The target was phosphopantetheine adenylyltransferase, an enzyme of coenzyme A biosynthesis. Its site combined a methionine-rich helical surface, bordered by charged side chains, with a neighbouring strand and loops. The binder was a 94-residue minibinder. All structures and outcomes described here were computed, and none was measured.

Target sequence: MTVGHLDVITRASALYDEVVVAVLFNPAKEGTFTPDERVELIEKSTAHLPGVRAEGFGDRLIVDVCRDLDAGVLLKGIRSDVDYDYELPMALMNREMTGVETLMLPGDPALGHYSSSLIRVIAARGADVSSMVPEPVLRPLLAKVRG

Starting binder, the first lead: SLRERLAEVAKVILESEEDEPTEEELRRVVEEAKRAGFRTIKVPKKYALIMLRFLRRLLRKYKDDPEKIAEALDRFLPGVYGYDDPDVFFDYED

Predicted starting complex, target first:
């Protein structure tokens, strides 16, 4: 989770009474954090936001997750016209499959350029990434990548 | 390589000039993905046909640019399943 993800979740929490952050994982791939660790870190990072919770999902279409949660809306943060070029076909496809609508929410442009993979690489090399991740994420991240 | 495997699947997806895939085209795409070494996750056939139609449209924008094709596939597959794993493709069930 980056400060860019937190920004979008924060904006969503101002618009909706309930926000579920879907933590998506591939059971065949080991990431920096386990799915349970990712859920815990997101909940700690969003504890100040009323109505926000995280839940882990795997081996399921995101539209089926939305149905099980009785969510009528899938919210996507966007940063650029390149993101829009990929997200629009996805949104139209999801609507056609199950009728779930997608809302696209522009994030703060200053926060949108950090990827989890880039942050891991530069943190492992000793760079200061404290401005790129939520505070609860920083120490666990450094412990995983530095050792 | 992942790029080479994605390129092989993309060739099958782009063989037809028609937007709407047939069930036989879906079967061939899935078989090529398996032959190329992708793991697959089964979804209802109706969804797989819809996903193939949208994937075909997306790839046509970039059909002369192998790096853009690979990037498009890398974004499309995780976006559907929420996996951050480009080695997973869809399959279908009757």
């Amino acid at each position: 989770m980056t400060v860019g993800h937190l920004d979008v979740i924060t904006r969503a929490s101002a618009l909706y009474d309930e926000v579920v952050v879907a933590v998506l994982f591939n059971p065949a791939k080991e990431g920096t954090f386990t799915p349970d660790e990712r859920v815990e870190l997101i909940e700690k990072s969003t504890a100040h936001l009323p109505g926000v919770r995280a839940e882990g999902f795997g081996d399921r279409l995101i539209v089926d997750v939305c149905r099980d949660l009785d969510a009528g809306v899938l919210l996507k943060g966007i940063r650029s016209d390149v993101d829009y070029d990929y997200e629009l076909p996805m949104a139209l496809m999801n609507r056609e499959m199950t009728g779930v609508e997608t809302l696209m929410l522009p994030g703060d442009p200053a926060l949108g350029h950090y990827s989890s993979s880039l942050i891991r690489v530069i943190a492992a090399r000793g760079a200061d990434v404290s401005s790129m991740v939520p505070e609860p994420v920083l120490r666990p991240l450094l412990a995983k990548v530095r050792g | 390589s992942l790029r080479e495997r994605l390129a092989e699947v993309a060739k099958v997806i782009l063989e037809s000039e028609e937007d709407e895939p047939t069930e036989e085209e879906l079967r061939r795409v899935v078989e090529e993905a398996k032959r190329a070494g992708f793991r697959t996750i089964k979804v209802p056939k109706k969804y797989a046909l819809i996903m193939l139609r949208f994937l075909r449209r997306l790839l046509r924008k970039y059909k002369d640019d192998p790096e853009k094709i690979a990037e498009a596939l890398d974004r499309f597959l995780p976006g559907v399943y929420g996996y951050d794993d480009p080695d997973v493709f869809f399959d279908y069930e009757d």

## Step 1: Positions 43, 81 and 83

The first variant was p.Val43Ile + p.Tyr81Arg + p.Tyr83Arg. Binder Val43 and Tyr81 had rested against target Leu61, while binder Tyr83 lay along target Phe25, Asn26 and Pro27 and hydrogen-bonded to target Asp59. Predicted binding was greatly reduced, and the starting design was kept. The variant could not be placed reliably. Exchanging two aromatic rings for positive charges may have disrupted packing, but no single substitution could be blamed.

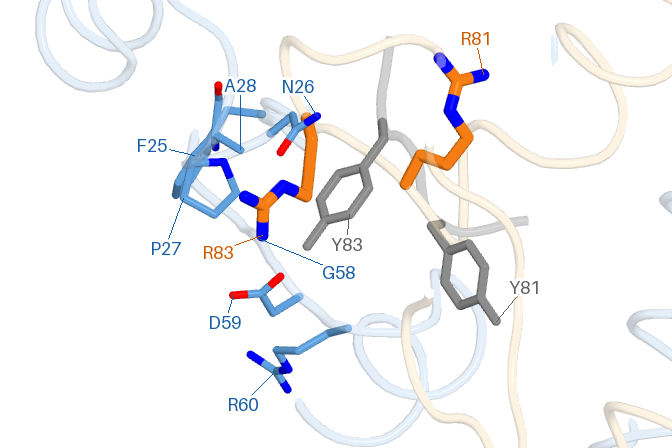
Binder p.Tyr83Arg + p.Tyr81Arg are overlaid on the earlier pose, with old side chains gray, new ones orange and target residues, including Phe25, Asn26 and Asp59, blue. These views use one predicted model apiece and draw its polar contacts as dashes; some don't hold up in repeat predictions, and the text doesn't count them.

## Step 2: Positions 68 and 80

Next came p.Lys68Phe + p.Val80Ala. Binder Lys68 had grazed target Tyr86, and binder Val80 had contacted target Met90 and Met93 while sharing a backbone hydrogen bond with target Ile62. The variant scored far below the current lead and was discarded. No dependable pose emerged, leaving lost packing at position 80 and lost charge at 68 as possible causes.

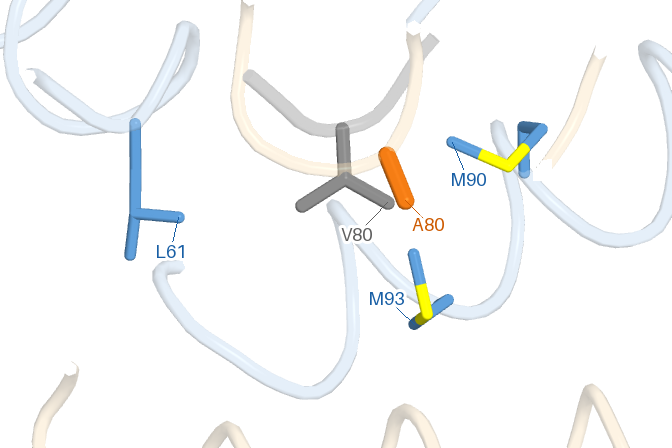
Binder p.Val80Ala is overlaid on the earlier pose beside target Leu61, Met90 and Met93.

## Step 3: Positions 62, 75, 82 and 85

This step combined p.Tyr62Ile + p.Arg75Leu + p.Gly82Leu + p.Asp85Tyr. Binder Arg75 had formed a salt bridge with target Asp83 and leaned on target Tyr86, and binder Asp85 had engaged target Asn26 and Lys29. The other two made only glancing contacts. Predicted binding was sharply reduced, so the lead stood. Without a reliable pose the cause stayed open, although replacing a loop glycine can strain a backbone.

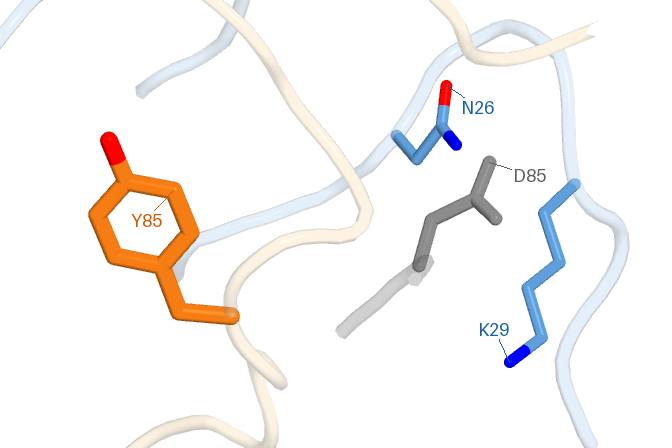
Binder p.Asp85Tyr is overlaid on the earlier pose near target Asn26 and Lys29.

## Step 4: Positions 54, 58 and 88

Before p.Phe54Tyr + p.Leu58Phe + p.Val88Thr, binder Phe54 had covered target Pro89, Leu92 and Met93. Binder Leu58, also in the third helix, touched target Tyr86, and binder Val88 brushed target Asn26. Predicted binding was improved, and the variant became the current lead.

Binder Tyr54 gave up target Pro89 but hydrogen-bonded to target Glu96, while binder Phe58 reached both target Tyr86 and Pro89. Binder Thr88 remained peripheral, and binder Arg39 gained a salt bridge with target Asp59. Adding polar bonds while keeping the nonpolar patch covered probably helped, although no substitution was tested alone.

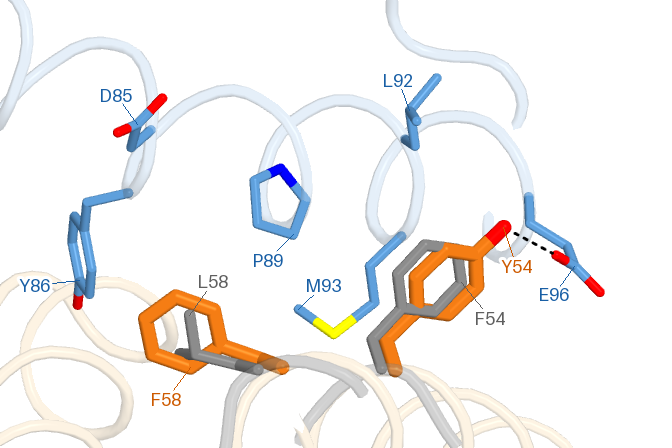
Binder p.Phe54Tyr + p.Leu58Phe appear with target Tyr86, Pro89, Leu92, Met93 and Glu96.

## Step 5: Positions 69 and 83

In p.Ile69Met + p.Tyr83Gly, binder Ile69 had lacked a steady target contact, whereas binder Tyr83 had lain against target Leu24, Phe25 and Asn26. The pair scored above the current lead and was carried forward. Binder Met69 found no partner, and Gly83 only grazed target Leu24, so the contacts did not explain the gain.

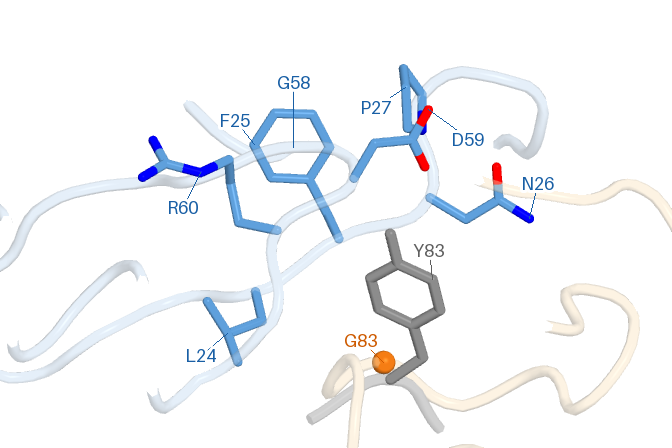
Binder p.Tyr83Gly appears with target Leu24, Phe25, Asn26 and Asp59.

## Step 6: Positions 54 and 81

The substitutions p.Tyr54Asp + p.Tyr81Phe replaced binder rings that had touched target Leu92, Met93 and Glu96, and target Leu61, respectively. Predicted binding was greatly reduced, and both were dropped. No trustworthy pose resulted. Aspartate seemed the likelier cause, since it removed a ring and would put negative charge near target Glu96.

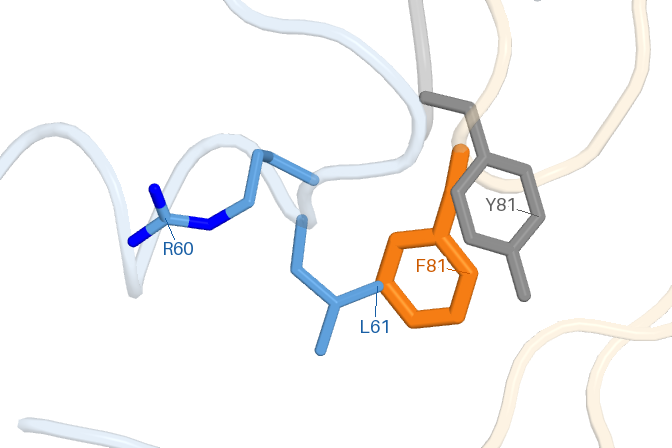
Binder p.Tyr81Phe is overlaid on the earlier pose beside target Arg60 and Leu61.

## Step 7: Positions 47 and 58

With p.Tyr47Arg + p.Phe58Leu, the binder gave up Tyr47, which had contacted target Met97 and Thr98, and Phe58, which had spanned target Tyr86 and Pro89. Predicted binding was essentially unchanged, and the lead was retained. Binder Arg47 still touched target Met97 and paired with target Asp64, but sat near the like-charged target Arg67. Binder Leu58 reached only target Tyr86. Gains and losses may have cancelled.

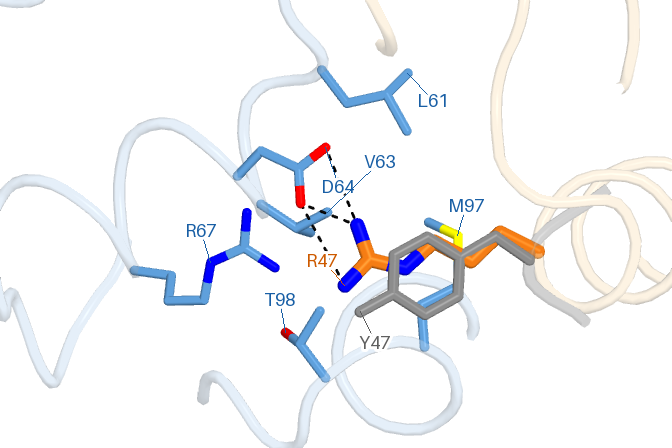
Binder p.Tyr47Arg is shown among target Asp64, Arg67, Met97 and Thr98.

## Step 8: Positions 80, 85 and 87

The next variant was p.Val80Trp + p.Asp85Tyr + p.Asp87Gln. Binder Val80 had contacted target Ile62 and Met90, and both aspartates had formed salt bridges with target Lys29. It scored about level with the current lead and was not kept. Binder Trp80 added target Met93, while binder Tyr85 settled against target Leu24 and Phe25, hydrogen-bonding to the latter's backbone. The new packing perhaps offset the loss of both salt bridges.

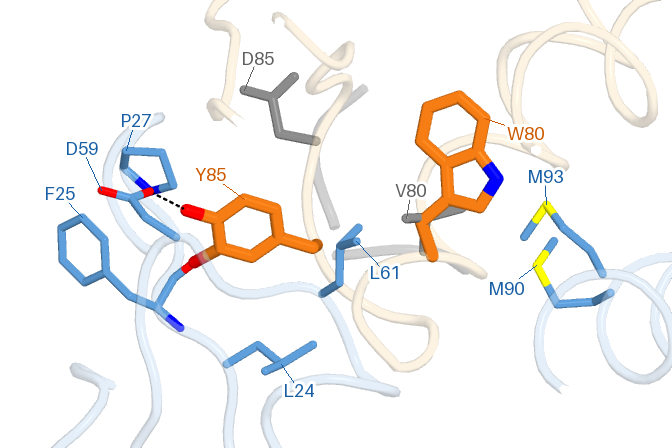
Binder p.Val80Trp + p.Asp85Tyr appear with target Leu24, Phe25, Met90 and Met93.

## Step 9: Positions 78 and 83

In p.Pro78Lys + p.Gly83Ile, binder Pro78 had made no lasting target contact, and Gly83 had only skimmed target Leu24. Predicted binding was improved, giving a new lead. Binder Ile83 nestled against target Leu24, Phe25 and Asn26, while binder Lys78 had no steady partner. The packing may have contributed, but removing a proline from the fourth helix could equally have steadied the binder.

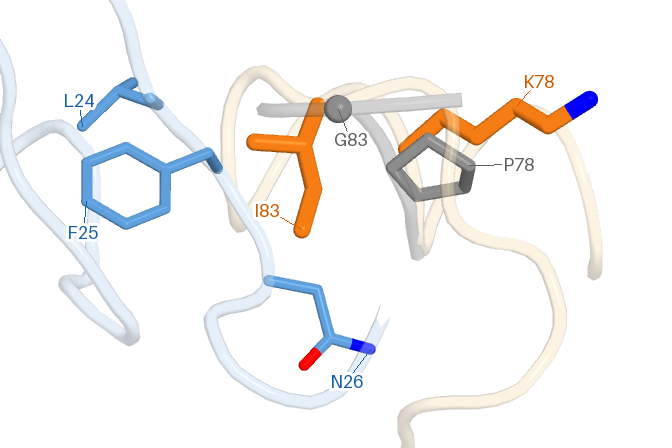
Binder p.Gly83Ile + p.Pro78Lys are shown with target Leu24, Phe25 and Asn26.

## Step 10: Positions 2 and 83

The pair p.Leu2Arg + p.Ile83Asp changed binder Leu2, which lay outside the interface, and the isoleucine resting on target Leu24, Phe25 and Asn26. Predicted binding was about the same, so the lead stayed. Binder Asp83 merely brushed target His5, and binder Val80 lost its contacts with target Ile62 and Met90. This suggested that the isoleucine's packing was dispensable.

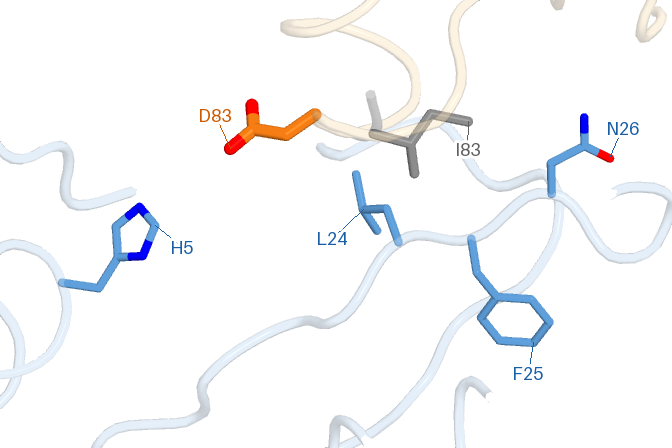
Binder p.Ile83Asp appears with target His5, Leu24, Phe25 and Asn26.

## Step 11: Positions 72 and 80

Before p.Ala72Glu + p.Val80Arg, binder Ala72 had lightly touched target Tyr86, and binder Val80 had engaged target Ile62 and Met90. The variant scored below the current lead and was set aside. Binder Glu72 had no steady contact. Binder Arg80 lay among target Leu61, Met90 and Met93, without the backbone bond to target Ile62. A charge in such nonpolar surroundings was plausibly costly, though the glutamate could have contributed.

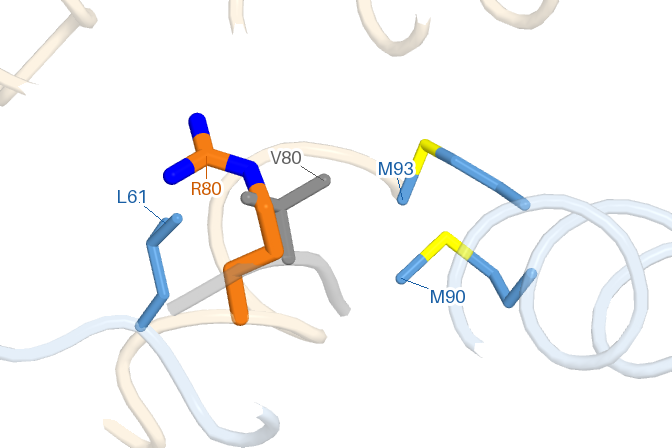
Binder p.Val80Arg is shown against target Leu61, Met90 and Met93.

## Step 12: Positions 81 and 84

For p.Tyr81Phe + p.Asp84Glu, binder Tyr81 had rested on target Leu61, and binder Asp84 had lacked a steady partner. Predicted binding was effectively unchanged, and neither substitution was adopted. Binder Phe81 kept the ring contact, and Glu84 gained nothing. The hydroxyl thus appeared unnecessary, which pointed to p.Tyr54Asp as the main liability in step 6.

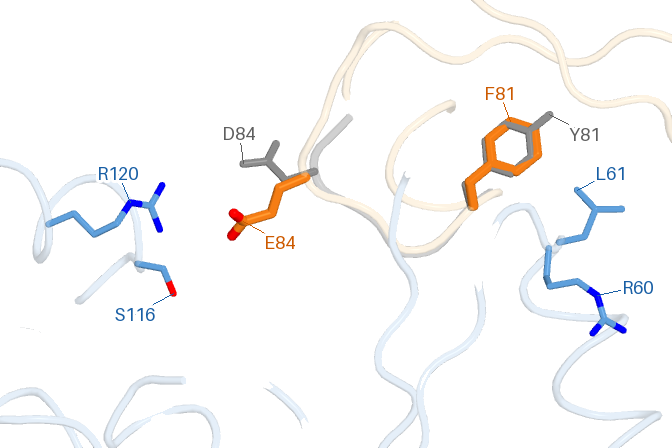
Binder p.Tyr81Phe + p.Asp84Glu appear with target Arg60, Leu61, Ser116 and Arg120.

## Step 13: Positions 51 and 75

This step introduced p.Met51Ile + p.Arg75Leu. Binder Met51 had touched target Met93 and Met97, while binder Arg75 had engaged target Asp83 and Tyr86, close to target Arg79. The variant scored on a par with the current lead, which remained in place. Binder Ile51 kept both methionine contacts. Binder Leu75 still leaned on target Tyr86, to which the backbones of binder Leu75 and Gly79 now hydrogen-bonded. These bonds and relief from charge repulsion may have balanced the lost salt bridge.

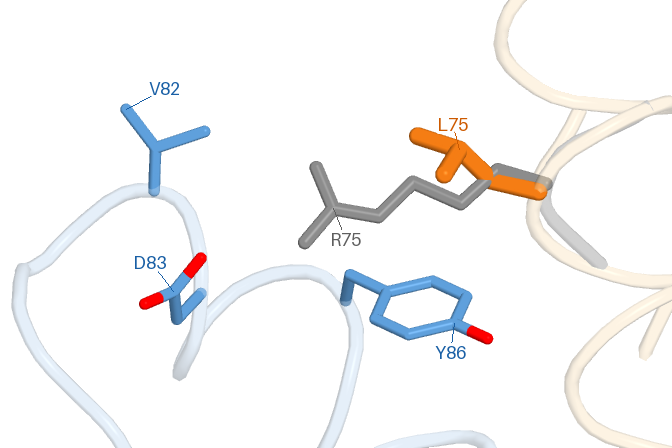
Binder p.Arg75Leu is shown beside target Val82, Asp83 and Tyr86.

## Step 14: Positions 22 and 39

In p.Thr22Ser + p.Arg39Lys, binder Thr22 had made no steady target contact, while binder Arg39 had hydrogen-bonded to target Asn26 and paired with target Asp59. Predicted binding was reduced, and the lead was kept. Binder Lys39 only grazed target Asn26 and Ala28, and binder Asp85 also lost its bond to target Asn26. Lysine preserved the charge but probably lacked arginine's reach and hydrogen-bonding geometry.

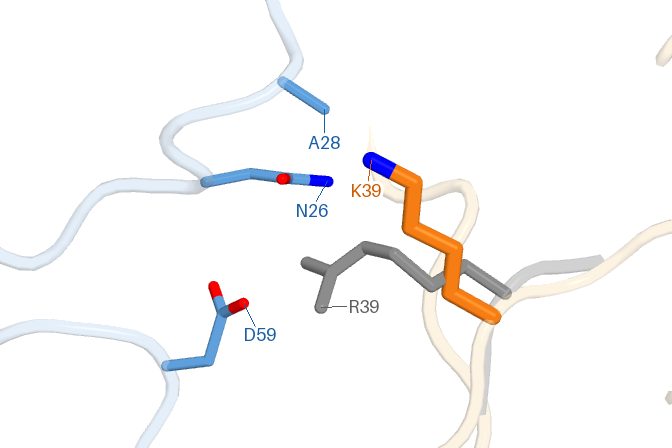
Binder p.Arg39Lys appears near target Asn26, Ala28 and Asp59.

## Step 15: Positions 47 and 83

The substitutions p.Tyr47Val + p.Ile83Tyr replaced binder Tyr47, against target Met97 and Thr98, and binder Ile83, against target Leu24, Phe25 and Asn26. Scoring below the current lead, the variant was dropped. Binder Val47 retained only target Met97. Binder Tyr83 preserved the packing and bonded to target Asp59, yet binder Asp85 lost its bond to target Asn26, and binder Asp87 its contact with target Lys29. Either the smaller side chain at 47 or a disturbed loop could have been responsible.

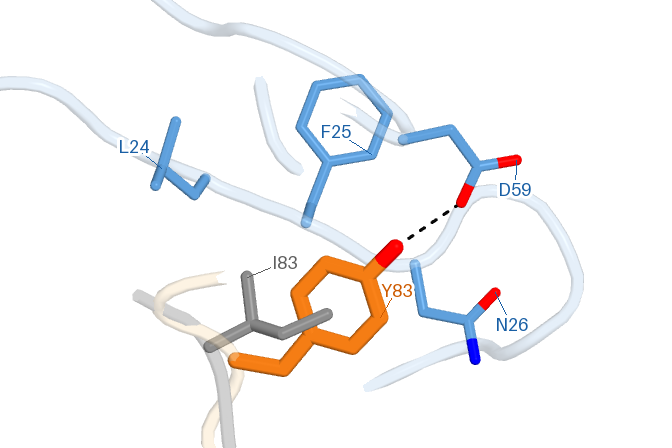
Binder p.Ile83Tyr is shown with target Leu24, Phe25, Asn26 and Asp59.

## Step 16: Positions 6, 7, 81 and 83

This variant carried p.Leu6Asn + p.Ala7Leu + p.Tyr81Phe + p.Ile83Asp. Binder Leu6 and Ala7 had no steady target contacts, Tyr81 had touched target Leu61, and binder Ile83 had covered target Leu24, Phe25 and Asn26. Predicted binding was improved, and the variant took the lead.

Binder Phe81 stayed on target Leu61, whereas binder Asp83 and Val80 lost their contacts. Binder Asp84 gained a salt bridge with target Arg38, which may have helped. Because the substitutions at 81 and 83 had each appeared in a neutral variant, the gain might have come from their combination or from the changes in the first helix.

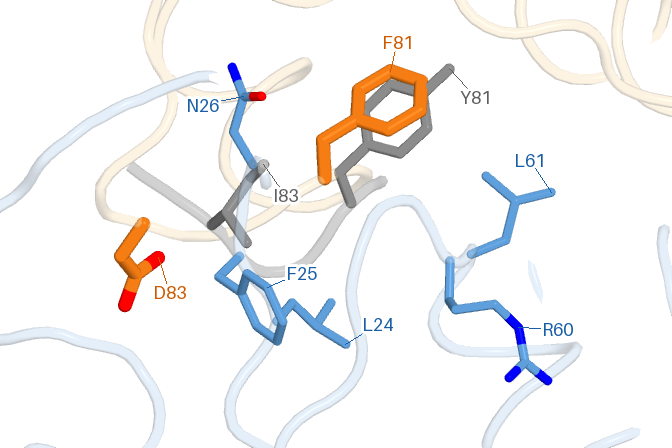
Binder p.Tyr81Phe + p.Ile83Asp appear with target Leu24, Phe25, Asn26 and Leu61.

## The resulting design

The step 16 variant was the best overall, scoring far above the start with a confidently predicted interface. It accumulated the substitutions of steps 4, 5, 9 and 16, with binder position 83 ending as aspartate.

Final binder sequence: SLRERNLEVAKVILESEEDEPTEEELRRVVEEAKRAGFRTIKVPKKYALIMLRYLRRFLRKYKDDPEKMAEALDRFLKGVFGDDDPDTFFDYED

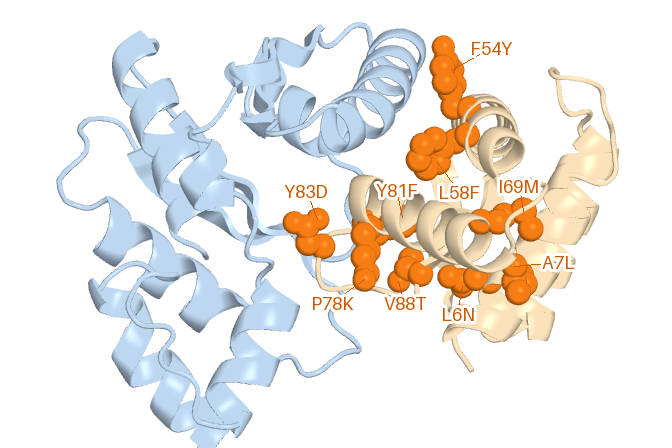
The final complex shows the target in pale blue and the binder in pale orange, with side chains that differ from the start as orange spheres.

The predictions favored nonpolar cover for target Leu61, Tyr86, Leu92, Met93 and Met97, supplied by binder positions 43, 47, 50, 51, 54, 58, 76 and 81. Tyrosine suited position 54, where it also bonded to target Glu96. Position 81 accepted tyrosine or phenylalanine, 51 accepted methionine or isoleucine, and 47 appeared to prefer a large side chain.

Around this core, the favored design paired binder Arg39, Arg53 and Arg75 with target Asp59, Glu96 and Asp83, respectively, although leucine was tolerated at 75. Binder Asp84 and Asp85 met target Arg38 and Asn26, while binder position 83 needed no contact. The predictions argued against aspartate at binder position 54, alanine or arginine at 80, paired arginines at 81 and 83, lysine at 39 and valine at 47, with the caution that each was tried only alongside other substitutions.